# Substitutions in a nanobody against an archaeal DUF1893 protein

The target is a DUF1893 domain-containing protein from Archaea.

Target sequence: MNLLKEKEIFIDDSKIYLKIFRLYKSYLLLISDQKEMGIGNVTLGSPPMTEGLKSISSTYNLFGLEKKLLSTMIAERASQVLKAPVLLLFFLKKRNKEKGIVKPLIELLNETLNEIENENKGSN

Starting nanobody, numbered sequentially along the chain: EVQLVESGGGLVQPGRSLTLSCAASGFDFEGQLMGWYRQAPGKQRELVAAIVESHTFYADSVKGRFTISRDNAKNSIYLQMNSLRPEDTALYYCAAQDDDTGEDYWGQGTQVTVSS

All structures and binding effects here are computed estimates that only experiments could confirm.

## Candidate 1: Val52His

Val52, in the nanobody's CDR2 binding loop, rests against the target's Val102. Does replacing it with histidine reduce predicted binding?

Result: No, it increases it, and this candidate becomes the parent, the design on which further substitutions are made. His52 keeps the Val102 contact and also reaches target Lys103, so the larger ring probably covers more surface. Elsewhere, nanobody Asp104 gains a hydrogen bond to the backbone of target Lys68, while Gln32 and Asp100 let go of target Lys99 and Arg95, respectively.

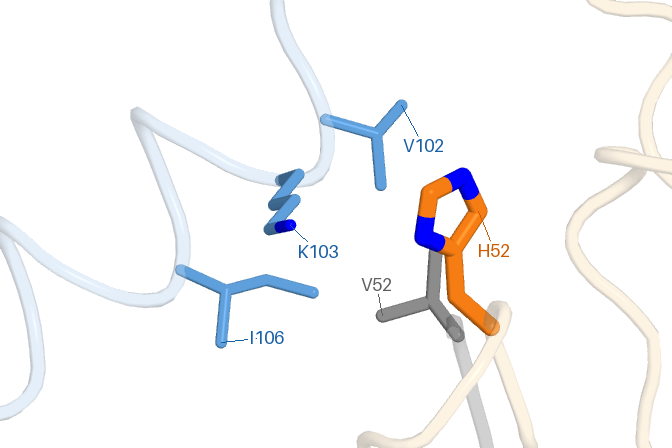
Val52His, with the old side chain in gray, the new one in orange, and target Val102, Lys103 and Ile106 in blue. The close-ups each come from a single predicted structure, whose polar contacts are dashed; the description keeps to bonds found in a majority of the models.

## Candidate 2: Ala50Gly

Ala50 in CDR2 touches the target's Met73. Would glycine, which lacks alanine's methyl group, tighten or loosen the modelled grip?

Result: Loosen it, by a wide margin. Gly50 makes no lasting contact and the nanobody shifts, separating its His55 from target Ile106 and its Phe57 and Tyr58 from target Gln80. The methyl may help seat CDR2, or glycine may make the backbone too flexible.

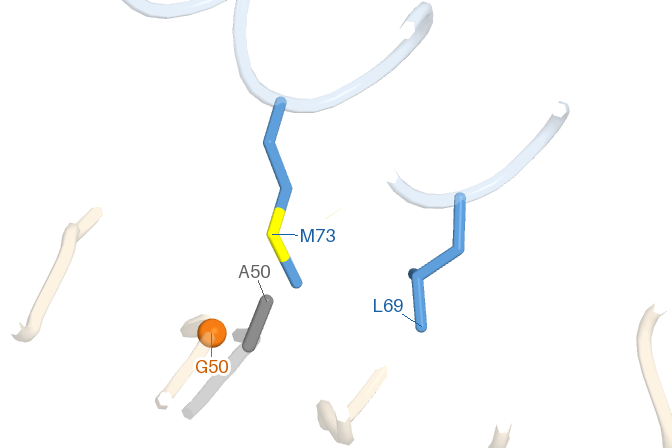
Ala50Gly beside target Leu69 and Met73.

## Candidate 3: Phe57Lys

Phe57 in CDR2 lies along a target helix, against Met73, Glu76, Arg77 and Gln80. Is lysine a favourable change here?

Result: No, it is predicted to be strongly unfavourable. The nanobody can no longer be placed reliably on the target. A flexible, charged chain is probably a poor replacement for a broad nonpolar ring, particularly near the positive Arg77.

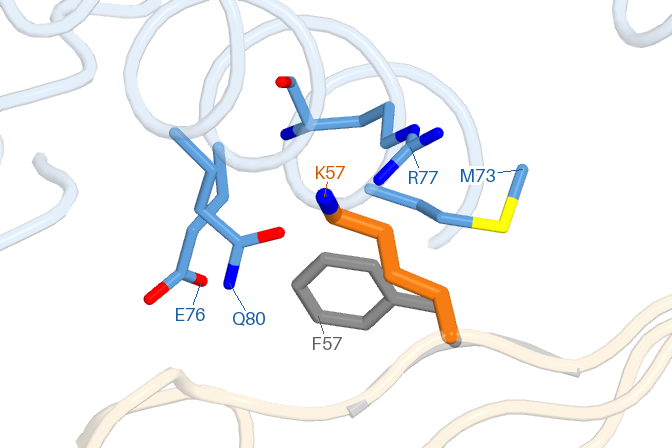
Phe57Lys laid onto the parent's pose, with target Met73, Glu76, Arg77 and Gln80.

## Candidate 4: Gly102Trp

The backbone of Gly102, in the nanobody's CDR3 loop, forms a hydrogen bond with the backbone of target Lys67. Would tryptophan be a gain or a loss for binding?

Result: Neither one in the prediction, so the parent keeps glycine. Trp102 meets target Leu70, Leu92 and Ile101, and nanobody His52 reaches target Ile106. The backbone bond disappears, however, which may cancel the benefit of the added packing.

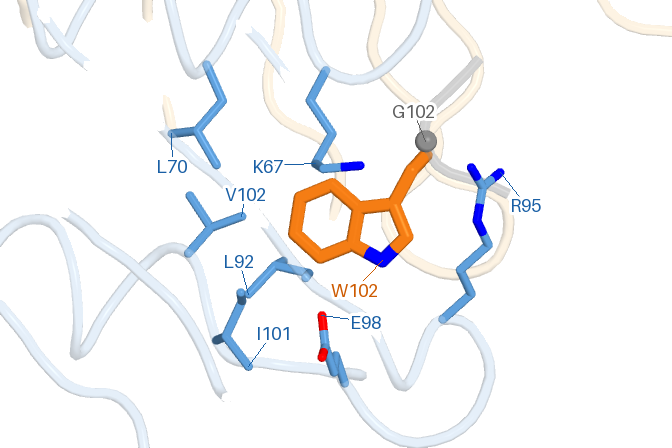
Gly102Trp among target residues including Lys67, Leu70, Leu92 and Ile101.

## Candidate 5: Asp104Thr

Asp104 in CDR3 sits against target Lys68 and hydrogen-bonds to the backbone of Lys67, Lys68 and Leu69. If threonine here were the only difference from the parent, would binding remain the same?

Result: No, it is expected to decrease sharply, and no dependable bound arrangement emerges. A carboxylate can accept hydrogen bonds from neighbouring backbone NH groups at once, a role that threonine's neutral hydroxyl probably cannot fill.

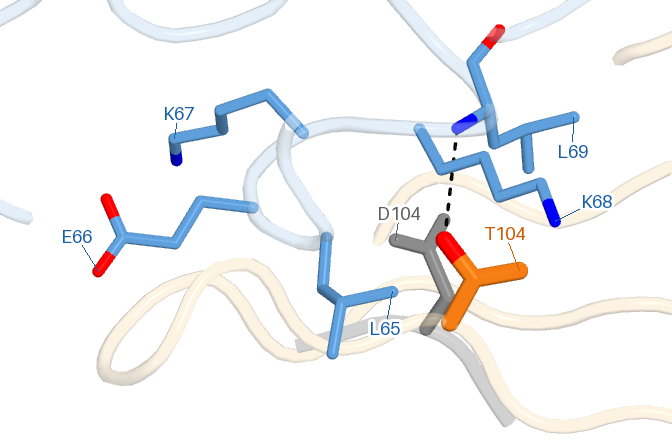
Asp104Thr beside the target stretch from Leu65 to Leu69.

## Candidate 6: Glu53Asn

Glu53 in CDR2 forms a salt bridge with target Lys103 in the starting design, though it only grazes that residue in the parent. Does asparagine reduce predicted binding?

Result: Yes, it reduces it greatly, leaving the nanobody's placement uncertain. Such a light contact hardly explains so large an effect. One possibility is that attraction between the opposite charges matters even without close packing.

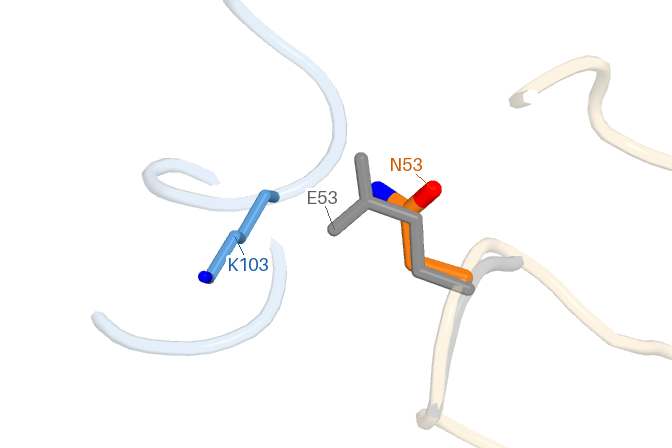
Glu53Asn superimposed on the parent's pose, with target Lys103.

## Candidate 7: Ala96Asp

Ala96, at the base of CDR3, lightly brushes the target's Leu69. Would aspartate tighten or loosen the grip?

Result: Loosen it severely, according to the prediction, which settles on no convincing complex. Aspartate probably brings a charge into a confined, nonpolar spot, where it would give up water without finding a partner.

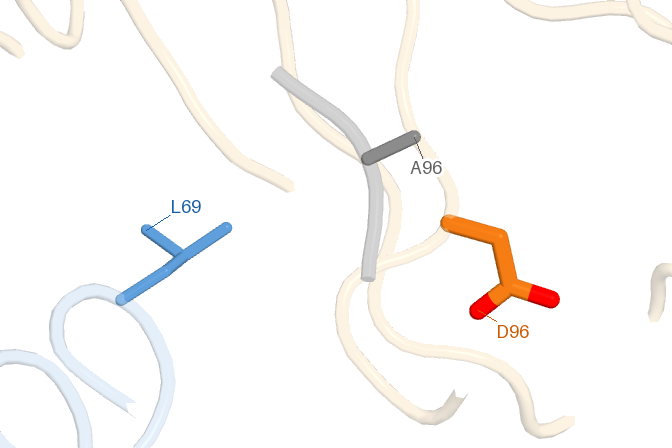
Ala96Asp next to target Leu69.

## Candidate 8: Ala50Leu

The parent's Ala50 still contacts target Met73 from CDR2. Could leucine, a larger nonpolar residue, be a favourable change?

Result: No, the computed effect is very unfavourable, with no trustworthy binding position. Leucine may simply not fit. Since glycine also fares badly, the position seems to need a side chain, but only a small one.

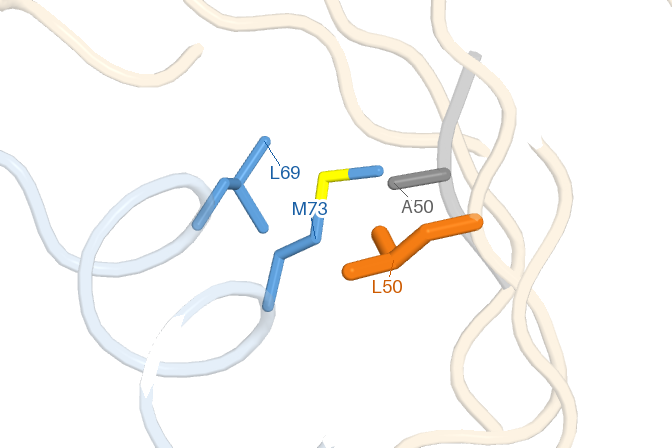
Ala50Leu with target Leu69 and Met73.

## Candidate 9: Gln97His

Gln97 in CDR3 leans on target Lys67 and Leu69 and hydrogen-bonds to the backbone of Leu70. Would histidine be a gain or a loss?

Result: A predicted gain, and the new parent carries both His52 and His97. The ring keeps the Lys67 and Leu69 contacts without the hydrogen bond. Nanobody His52, Glu53 and Asp99 gain packing against target Ile106, Lys103 and Gly100, respectively, while Ala50 parts from target Met73 and His55 from target Glu107. The benefit may come from this wider resettling of the interface.

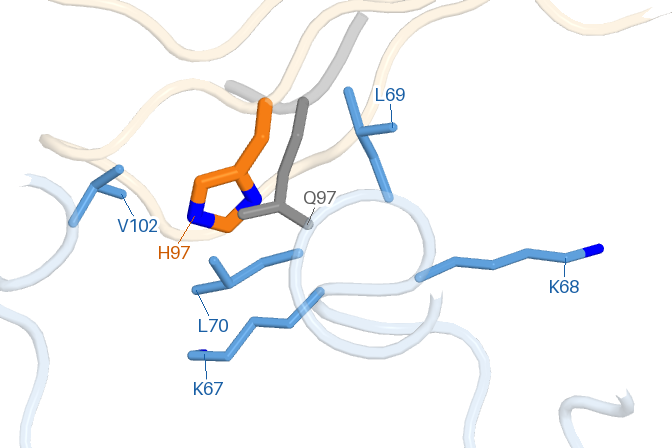
Gln97His with target Lys67 through Leu70, and Val102.

## Candidate 10: Asp99Arg

Asp99 in CDR3 nestles against target Gly100 and Val102 and hydrogen-bonds to the backbone of Ile101 and Val102. With arginine as the only difference, would binding stay the same?

Result: No, predicted binding falls steeply. Arg99 instead touches target Lys99 and bonds with it backbone to backbone. Nanobody Gly102 gains a backbone bond to target Lys67, and Glu53 loses its packing on target Lys103. The likely cost is losing aspartate's fit at the start of a target helix, where exposed NH groups favour a negative charge.

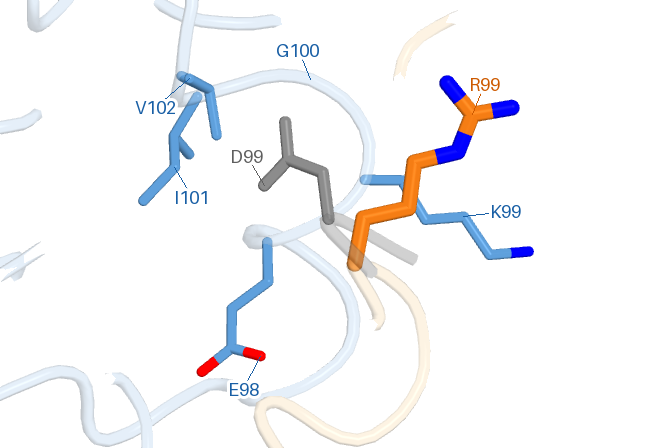
Asp99Arg beside the target stretch from Glu98 to Val102.

## Candidate 11: Asp100Glu

Asp100 in CDR3 makes only glancing contact with target Asn96 and Lys97. Does lengthening it to glutamate reduce binding?

Result: No, predicted binding holds, and the parent stays as it is. Glu100 just skims Asn96. Keeping the same charge at a loosely engaged position probably changes little.

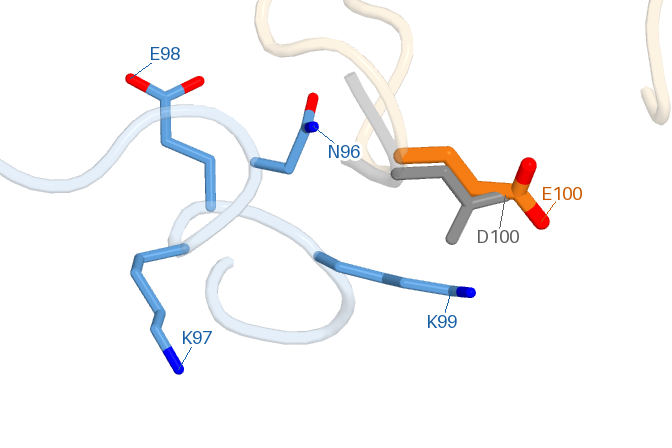
Asp100Glu near the target stretch from Asn96 to Lys99.

## Candidate 12: Thr101Trp

Thr101 in CDR3 has no consistent contact with the target. Would tryptophan tighten or loosen the modelled grip?

Result: Loosen it substantially. Trp101 does reach target Asn96, so the contacts do not explain the decline. Its bulk might disturb the loop that carries the nanobody's Asp99 and Asp104.

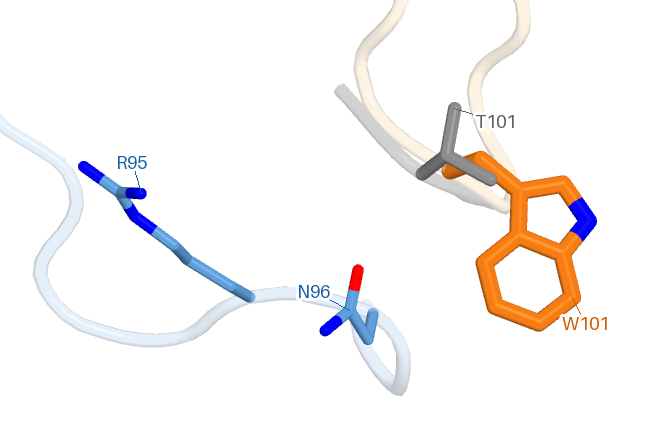
Thr101Trp with target Arg95 and Asn96.

## Candidate 13: His55Phe

His55 in CDR2 rests on the target's Ile106. Would you call phenylalanine a favourable change?

Result: Yes, it is predicted to be favourable, and Phe55 joins His52 and His97 in the parent. It keeps the Ile106 contact and adds target Met73. Both partners are nonpolar, so a hydrocarbon ring probably suits them better than histidine's polar one.

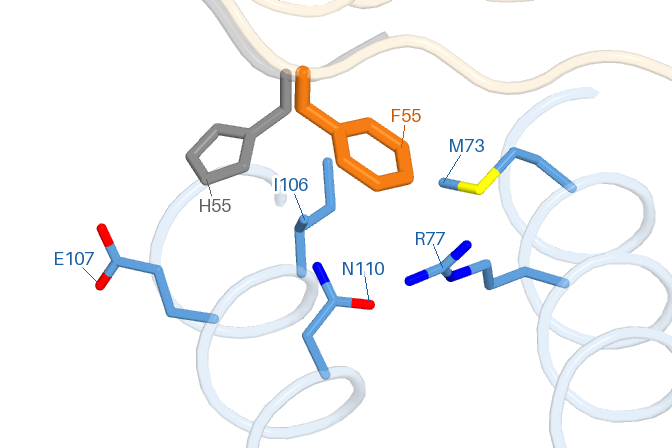
His55Phe among target Met73, Arg77, Ile106, Glu107 and Asn110.

## Candidate 14: Asp104Arg

In the current parent, Asp104 of CDR3 hydrogen-bonds to the backbone of target Lys68 and Leu69. Would arginine be a gain or a loss?

Result: A large predicted loss, with no well-defined complex. Arginine's side chain cannot accept those hydrogen bonds, and it brings positive charge toward target lysines. Neutral threonine also fares badly, so the missing carboxylate is the likeliest shared cause.

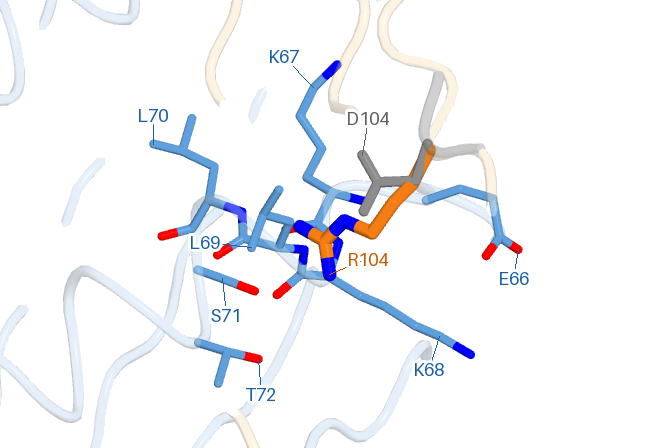
Asp104Arg laid onto the parent's pose, with target Glu66 through Thr72.

## Candidate 15: Phe57Trp

Phe57 in CDR2 still spans target Met73, Glu76, Arg77 and Gln80. If tryptophan were the only difference, would binding remain the same?

Result: Yes, it is expected to stay about the same, and the parent retains phenylalanine. Trp57 gives up Met73, keeps the other partners and adds a hydrogen bond to Gln80, which loses its packing against nanobody Asp60. These trades may balance. Set beside the lysine candidate, this suggests that an aromatic face is what matters here.

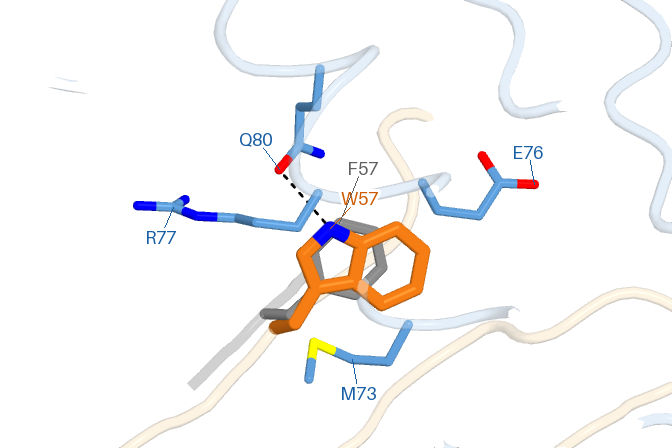
Phe57Trp with target Met73, Glu76, Arg77 and Gln80.

## Candidate 16: Thr101Ser

Thr101 in CDR3 still lacks a regular partner on the target. Does trimming it to serine reduce binding?

Result: No, computed binding holds, and the substitution is not carried forward. Ser101 likewise forms no lasting contact. The position appears to tolerate a small polar residue far better than tryptophan.

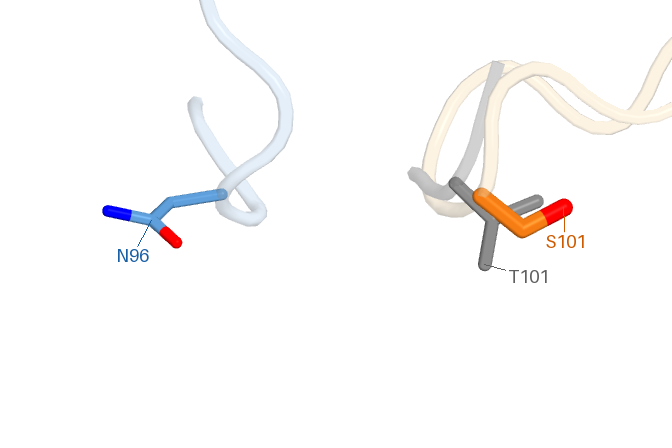
Thr101Ser near target Asn96.

## The best design

Candidate 13, which combines Val52His, Gln97His and His55Phe, is the best of the series. Its predicted binding is far better than that of the starting nanobody, and its interface is modelled with confidence.

Final sequence: EVQLVESGGGLVQPGRSLTLSCAASGFDFEGQLMGWYRQAPGKQRELVAAIHESFTFYADSVKGRFTISRDNAKNSIYLQMNSLRPEDTALYYCAAHDDDTGEDYWGQGTQVTVSS

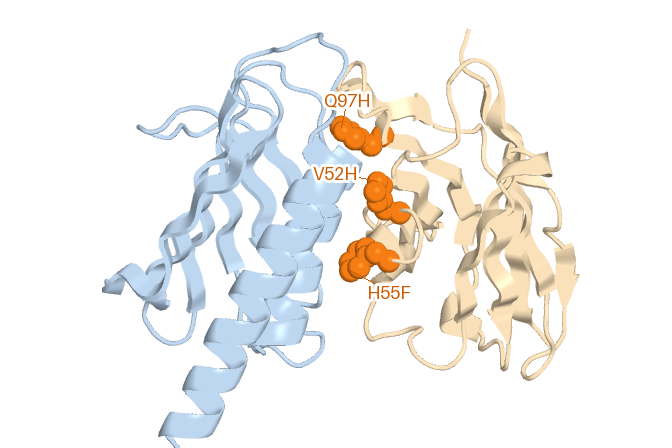
The whole final complex, with the target in pale blue, the nanobody in pale orange, and its His52, Phe55 and His97 side chains as orange spheres.

## What this target wants from a binder

The predictions favour covering the target's nonpolar helical surface with rings and hydrophobic side chains. The nanobody's Leu33, Tyr37, Leu47 and His97 gather around target Leu69 and its neighbours. Phenylalanine at binder position 55 bridges target Met73 and Ile106, while histidine at 52 covers target Val102, Lys103 and Ile106. Position 57 does well with either phenylalanine or tryptophan, and nearby Tyr58 and Asp60 hydrogen-bond to target Gln80.

They also favour well-placed acidic residues on the binder. Asp99 bonds to the target backbone at Ile101 and Val102, Asp104 does so at Lys68 and Leu69, and Glu53 forms a salt bridge with target Lys103.

On the nanobody, the predictions argue against removing those acids, placing lysine at 57 or aspartate at 96, shrinking Ala50 or enlarging it to leucine, and putting tryptophan at 101. Conservative substitutions at 100 and 101 are tolerated. Extra contacts alone do not ensure better predicted binding: the favoured substitutions fit a ring against nonpolar surface while leaving the acidic anchors in place.